The surface covered by the binder combined helices and neighbouring loops, with aromatic, acidic and small polar residues side by side. It belonged to a DUF952 domain-containing protein from Chloroflexota, and the binder was a nanobody (VHH), numbered here sequentially along its chain. All structures and outcomes were predicted by computation, and none was measured.

Target sequence: MSDERPRYIFHLAPAERWHSWPAHTPYLPAEYAADGFVHCTAGEALMLAVANRFYGGTPGPYLLITLDAERLDAPLRWEDSGDDLAPQFPHLYGAIPREAVVAVREAVRAPDGTFQRWGE

Starting nanobody: QVQLVEYGGGSVQAGGYLRLSCVASGSVDIIIKRGWYRQAPGKERELVASIRNNGATNYADSVKGRFTISRDNAKNTVYLQMNSLKPEDTAVYYCAAKRPYYTEPAYWGQGTQVTVSS

The site comprised target Ala30, Glu31, Ala34, Asp35, Val50, Phe54 and Tyr55 in helices, and His39, Gly56 to Pro59 and Asp112 in loops. Each trial altered the parent, the best design up to that point, and every change refers to the binder.

## Trial 1: position 52

Arg52Lys, in CDR2, was predicted to be beneficial for binding. The arginine had only grazed target Asn52, Arg53, Gly56 and Gly57, whereas the lysine settled against Gly57. Both are positively charged, so the slimmer lysine probably fitted better against the exposed backbone of this glycine-rich loop. The variant became the parent.

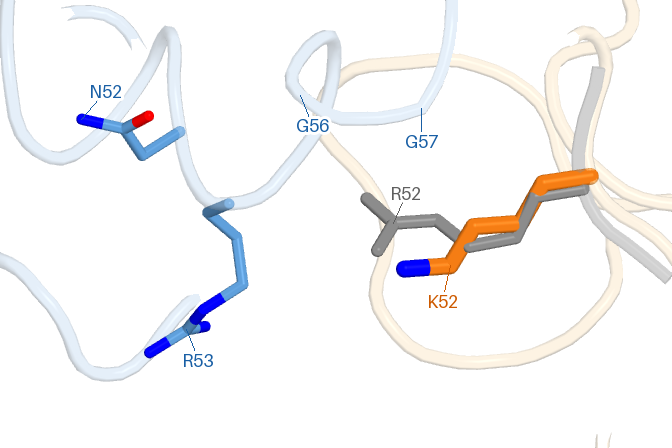
Arg52Lys beside target Asn52, Arg53, Gly56 and Gly57, with the old side chain gray, the new one orange and target residues blue. These views use one predicted model apiece and draw its polar contacts as dashes; only those that persist from model to model count as bonds in the text.

## Trial 2: positions 32 and 53

With Ile32Thr + Asn53Ser, the modelled binder bound far less avidly. In the parent, Ile32 of CDR1 lay against target Phe54, while Asn53 of CDR2 hydrogen-bonded to Thr58 and, backbone to backbone, to Gly57. The variant could not be placed reliably. Both side chains had shrunk, and threonine offers an aromatic ring less hydrophobic surface, but this trial could not apportion the loss.

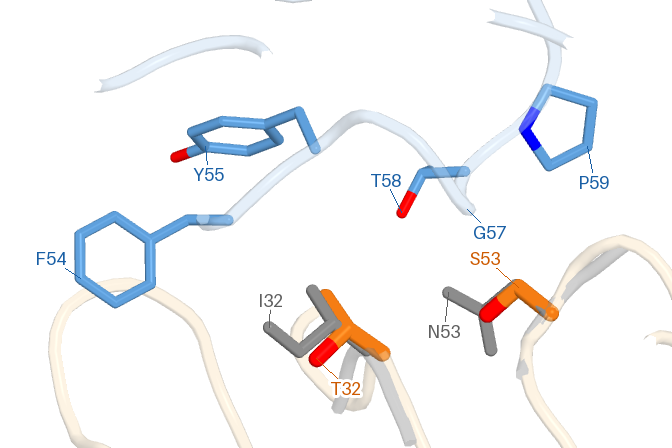
Ile32Thr + Asn53Ser with target Phe54, Tyr55, Gly57 and Thr58.

## Trial 3: positions 29 and 30

Asp29Gly + Ile30Arg, both in CDR1, made the predicted binding much worse. Asp29 had merely brushed target Ala30, but Ile30 had rested on Ala30 and Glu31. No dependable arrangement emerged, despite arginine's capacity to pair with glutamate. Lost hydrophobic packing or a loop loosened by glycine may have been responsible.

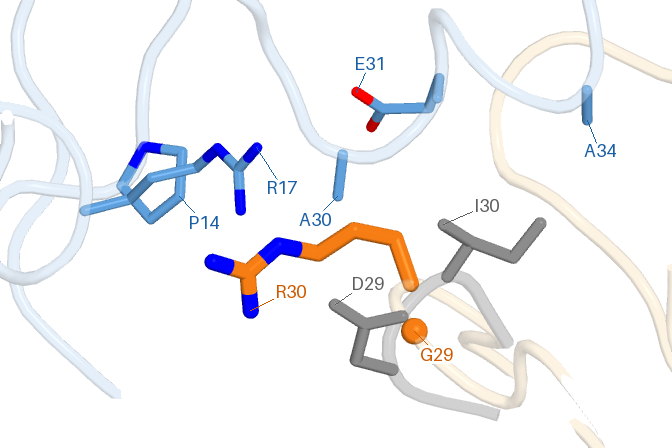
Asp29Gly + Ile30Arg overlaid on the parent's pose, near target Ala30, Glu31 and Ala34.

## Trial 4: positions 53 and 101

Our calculations indicated that Asn53Tyr + Tyr101Gln strongly disfavored complex formation. Tyr101 of CDR3 had nestled among target His39, Val50, Phe54 and Tyr55, a largely aromatic and hydrophobic cluster. The pair removed that ring and put a bulky one where Asn53 met target Thr58. Either change could have left the binding mode unresolved.

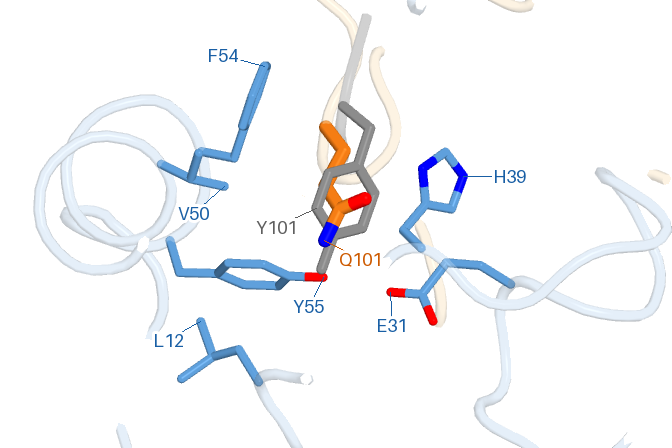
Tyr101Gln overlaid on the parent's pose, among target His39, Val50, Phe54 and Tyr55.

## Trial 5: position 53

Predicted affinity after Asn53Gly stood below that of the parent. The backbone hydrogen bond to target Gly57 survived, as it needs no side chain. The hydrogen bond and packing with Thr58 disappeared, however, and binder Asn54 lost touch with target Pro59. The asparagine side chain apparently helped seat this stretch of CDR2.

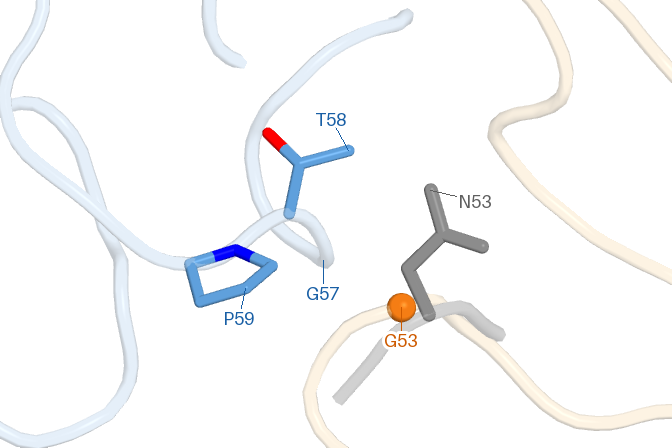
Asn53Gly beside target Gly57, Thr58 and Pro59.

## Trial 6: position 101

Tyr101Gly was computed to be highly detrimental to binding. Glycine left nothing to fill the space among target His39, Val50, Phe54 and Tyr55, and no credible complex was found. This single change marked the tyrosine as a likely anchor, although added loop flexibility could also have mattered.

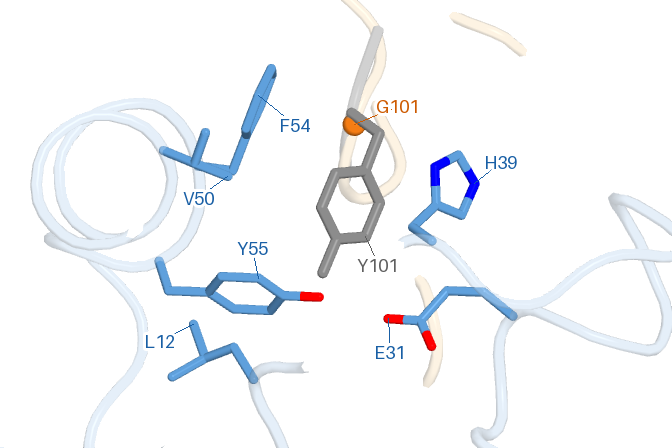
Tyr101Gly overlaid on the parent's pose, with target His39, Val50, Phe54 and Tyr55.

## Trial 7: position 101

With Tyr101Asn, the binder was expected to bind far less avidly. Its position on the target was again uncertain. Asparagine can form hydrogen bonds and is less flexible than glycine, so its failure suggested that the cluster around target Phe54 needed the broad surface of the ring.

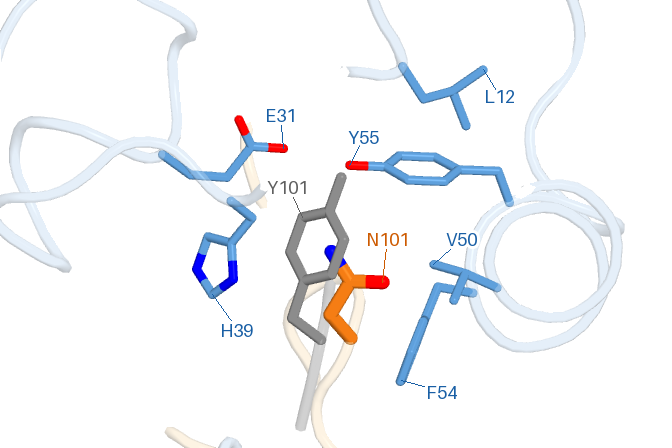
Tyr101Asn overlaid on the parent's pose, facing target His39, Val50, Phe54 and Tyr55.

## Trial 8: positions 30 and 103

Ile30Ser + Thr103Arg made the binder much worse in the prediction. Serine gave up the hydrophobic bulk that had met target Ala30 and Glu31. In CDR3, Thr103 had only skimmed target Asp83, and an opposite charge there did not rescue the pair, which yielded no trustworthy model. Ile30 was again implicated, though not isolated.

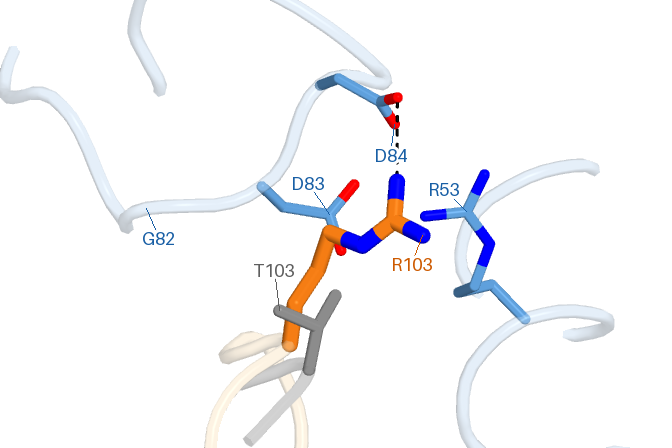
Thr103Arg near target Arg53, Gly82, Asp83 and Asp84.

## Trial 9: positions 100 and 101

The calculations indicated that Pro100Lys + Tyr101Ser heavily disfavored the complex. Pro100 had leaned on target Glu31 and Tyr55, next to the cluster occupied by Tyr101. Two adjacent CDR3 rings thus gave way to polar side chains, and no definite placement remained. Losing the tyrosine might have sufficed.

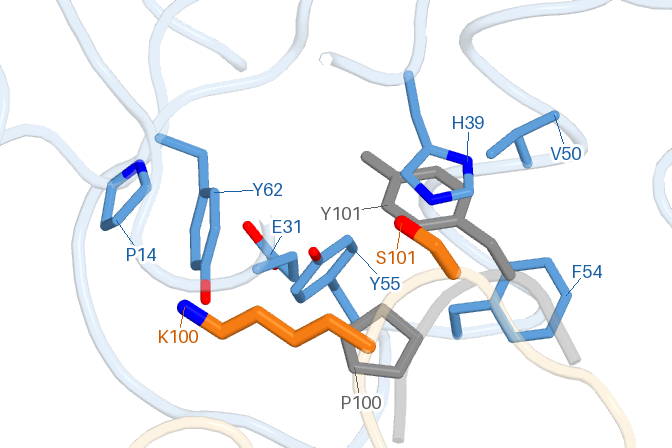
Pro100Lys + Tyr101Ser overlaid on the parent's pose, with target Glu31, His39, Phe54 and Tyr55.

## Trial 10: position 53

Computed affinity after Asn53Ser fell below the parent's. Serine kept the backbone bond to target Gly57 and still touched Thr58, but no longer hydrogen-bonded to it, perhaps being too short. Binder Asn54 again parted from target Pro59. The loss was milder than in trial 2, implying that Ile32Thr had done additional harm there.

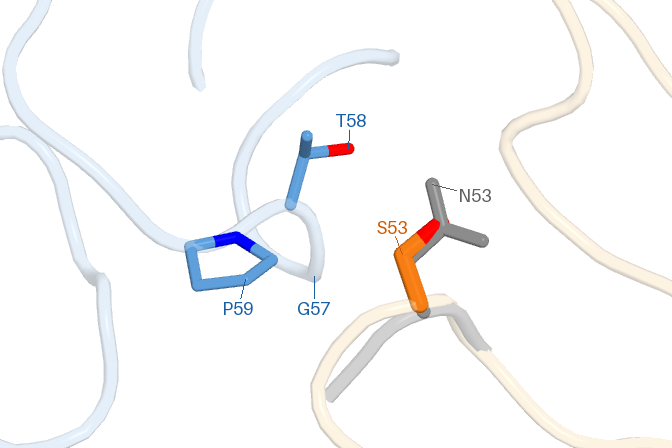
Asn53Ser beside target Gly57, Thr58 and Pro59.

## Trial 11: positions 53 and 99

For predicted binding, Asn53Leu + Arg99His was severely detrimental. Leucine resembles asparagine in size, but its side chain cannot hydrogen-bond to target Thr58. Histidine, shorter and mostly uncharged, is a poor substitute in the salt bridge between Arg99 of CDR3 and target Asp35. No convincing complex was obtained, and the two effects could not be separated.

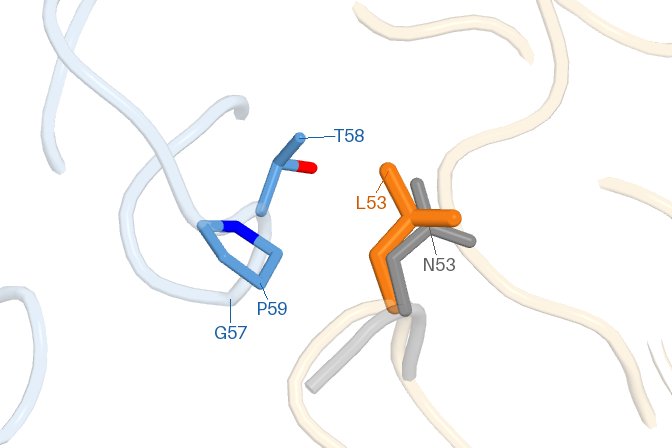
Asn53Leu overlaid on the parent's pose, beside target Gly57, Thr58 and Pro59.

## Trial 12: position 100

With Pro100Met, the modelled binder bound much less avidly. Methionine is hydrophobic and might have replaced proline against target Glu31 and Tyr55, yet the variant had no well-defined position. Proline's compact ring and restricted backbone probably shaped CDR3 so as to present the neighbouring Tyr101.

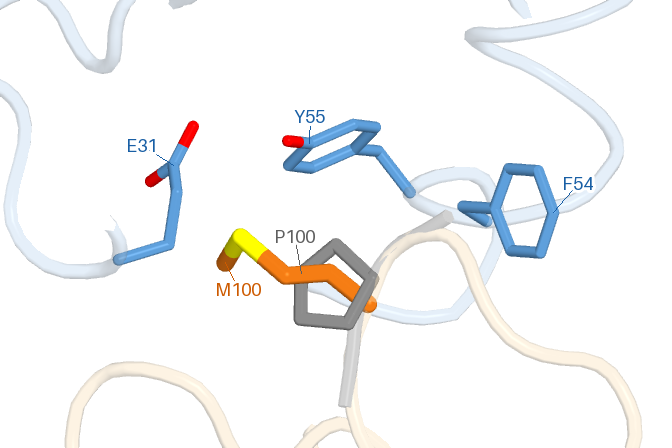
Pro100Met with target Glu31, Phe54 and Tyr55.

## Trial 13: positions 56 and 102

Ala56Ser + Tyr102Lys made the binder better in the prediction. Position 56, in CDR2, had no lasting target contact before or after. In CDR3, Tyr102 had hydrogen-bonded to target Asp35 and lain against it and His39, whereas lysine only grazed Phe54. Binder Tyr101 meanwhile gained contact with target Glu31 and lost Val50. A positive charge may suit this acidic neighbourhood, but the contacts did not explain the gain. Both changes were carried forward.

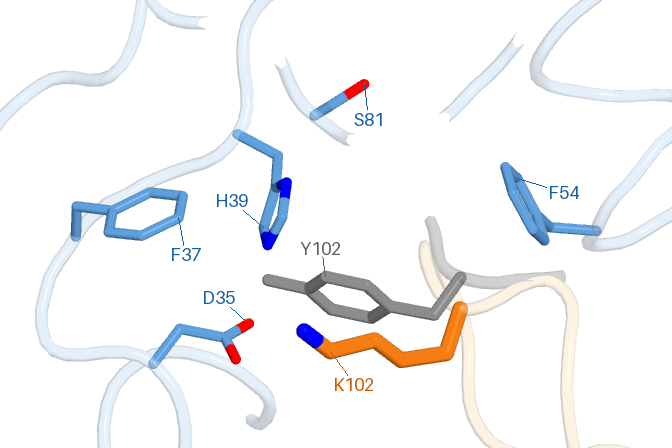
Tyr102Lys near target Asp35, Phe37, His39 and Phe54.

## Trial 14: positions 53 and 54

Our calculations indicated that Asn53Gly + Asn54Leu greatly disfavored association. Asn54 had made its own backbone bond to target Gly57 and rested against Gly57 and Pro59. With both CDR2 asparagines gone, the binder could not be located with confidence. Asn53Gly had been less damaging alone, albeit in an earlier parent, so leucine probably added to the harm, perhaps by distorting the turn.

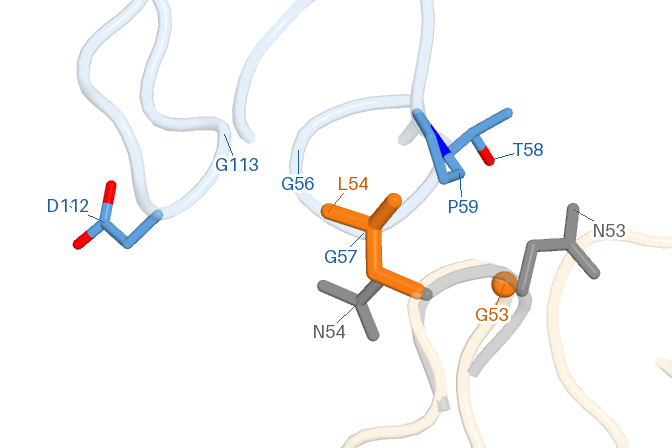
Asn53Gly + Asn54Leu overlaid on the parent's pose, along target Gly56 to Pro59.

## Trial 15: positions 30 and 101

Predicted affinity after Ile30Phe + Tyr101Leu stood far below that of the parent. The binder adopted a different orientation. Leu101 left target Glu31, His39 and Phe54 for Phe37 and His91, while Phe30 kept Glu31 and reached His39 and Tyr55. The new ring may have competed for the vacated aromatic site. Hydrophobicity at both positions was not enough to preserve the arrangement.

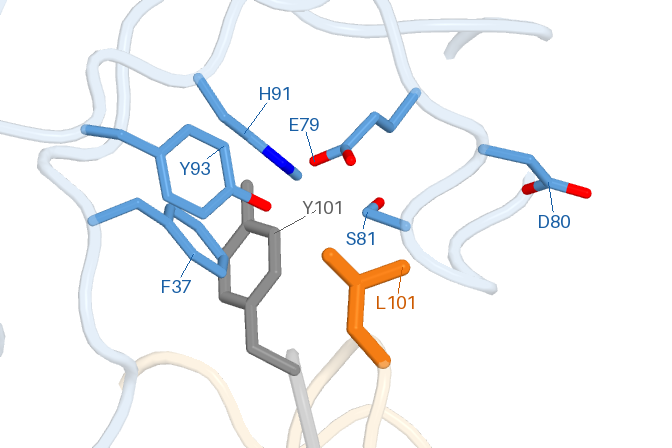
Tyr101Leu near target Phe37, His91 and Tyr93, with the old binder laid onto the new pose.

## Trial 16: positions 53 and 101

Asn53Gly + Tyr101Ser was predicted to be very detrimental to binding. It removed both the side chain facing target Thr58 and the ring lying against Glu31, His39 and Phe54. The complex was left undefined, consistent with the earlier losses at each position.

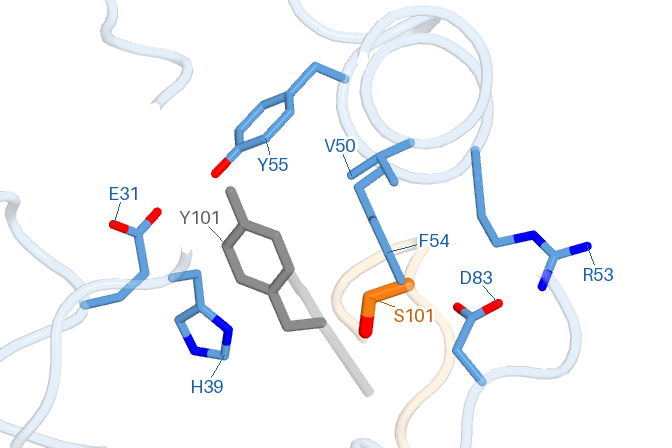
Tyr101Ser overlaid on the parent's pose, with target Glu31, His39, Phe54 and Tyr55.

## Trial 17: positions 29 and 98

With Asp29Glu + Lys98Glu, the binder was expected to bind more avidly. The longer Glu29 in CDR1 just reached target Ala30, where aspartate had made no persistent contact in this parent. Position 98, in CDR3, had none with either residue. So little changed at the interface that the contacts left the gain unexplained. Both changes were kept.

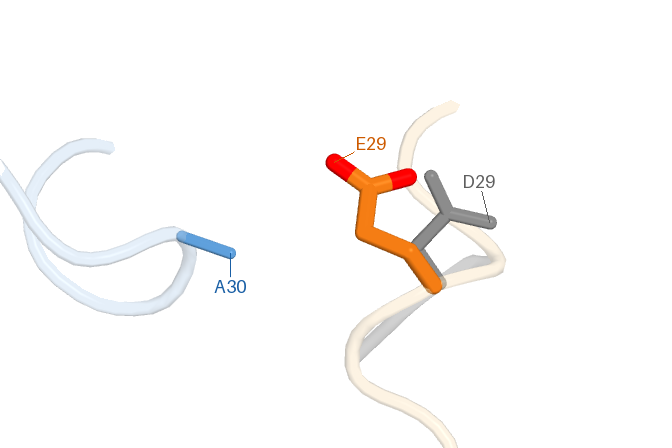
Asp29Glu beside target Ala30.

## What the target wants

The best design carried Asp29Glu + Arg52Lys + Ala56Ser + Lys98Glu + Tyr102Lys. Its predicted binding was far better than the starting nanobody's, and its interface was modelled with confidence.

Final nanobody: QVQLVEYGGGSVQAGGYLRLSCVASGSVEIIIKRGWYRQAPGKERELVASIKNNGSTNYADSVKGRFTISRDNAKNTVYLQMNSLKPEDTAVYYCAAERPYKTEPAYWGQGTQVTVSS

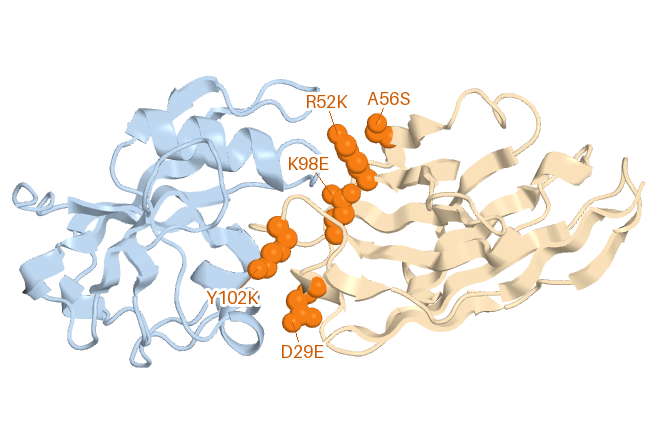
The final complex, with the target pale blue, the binder pale orange and side chains that differ from the start as orange spheres.

The predictions favor a CDR3 with tyrosine at 101, against target Glu31, His39 and Phe54, preceded by a rigid proline at 100 against Glu31 and Tyr55. In CDR2 they favor lysine at 52 on target Gly57, and asparagine at 53, which bonds to both Gly57 and Thr58. Support is less direct, coming only from paired changes, for binder Asn54 on the same target loop, Arg99 opposite target Asp35, and the hydrophobic Ile30 and Ile32 on target Ala30 and Phe54, respectively.

The predictions argue against small or polar replacements for the ring at 101, a flexible methionine at 100, and a shorter side chain at 53. They favor keeping this core intact and adjusting its margins, where even the hydrogen bond from binder Tyr102 to target Asp35 was dispensable.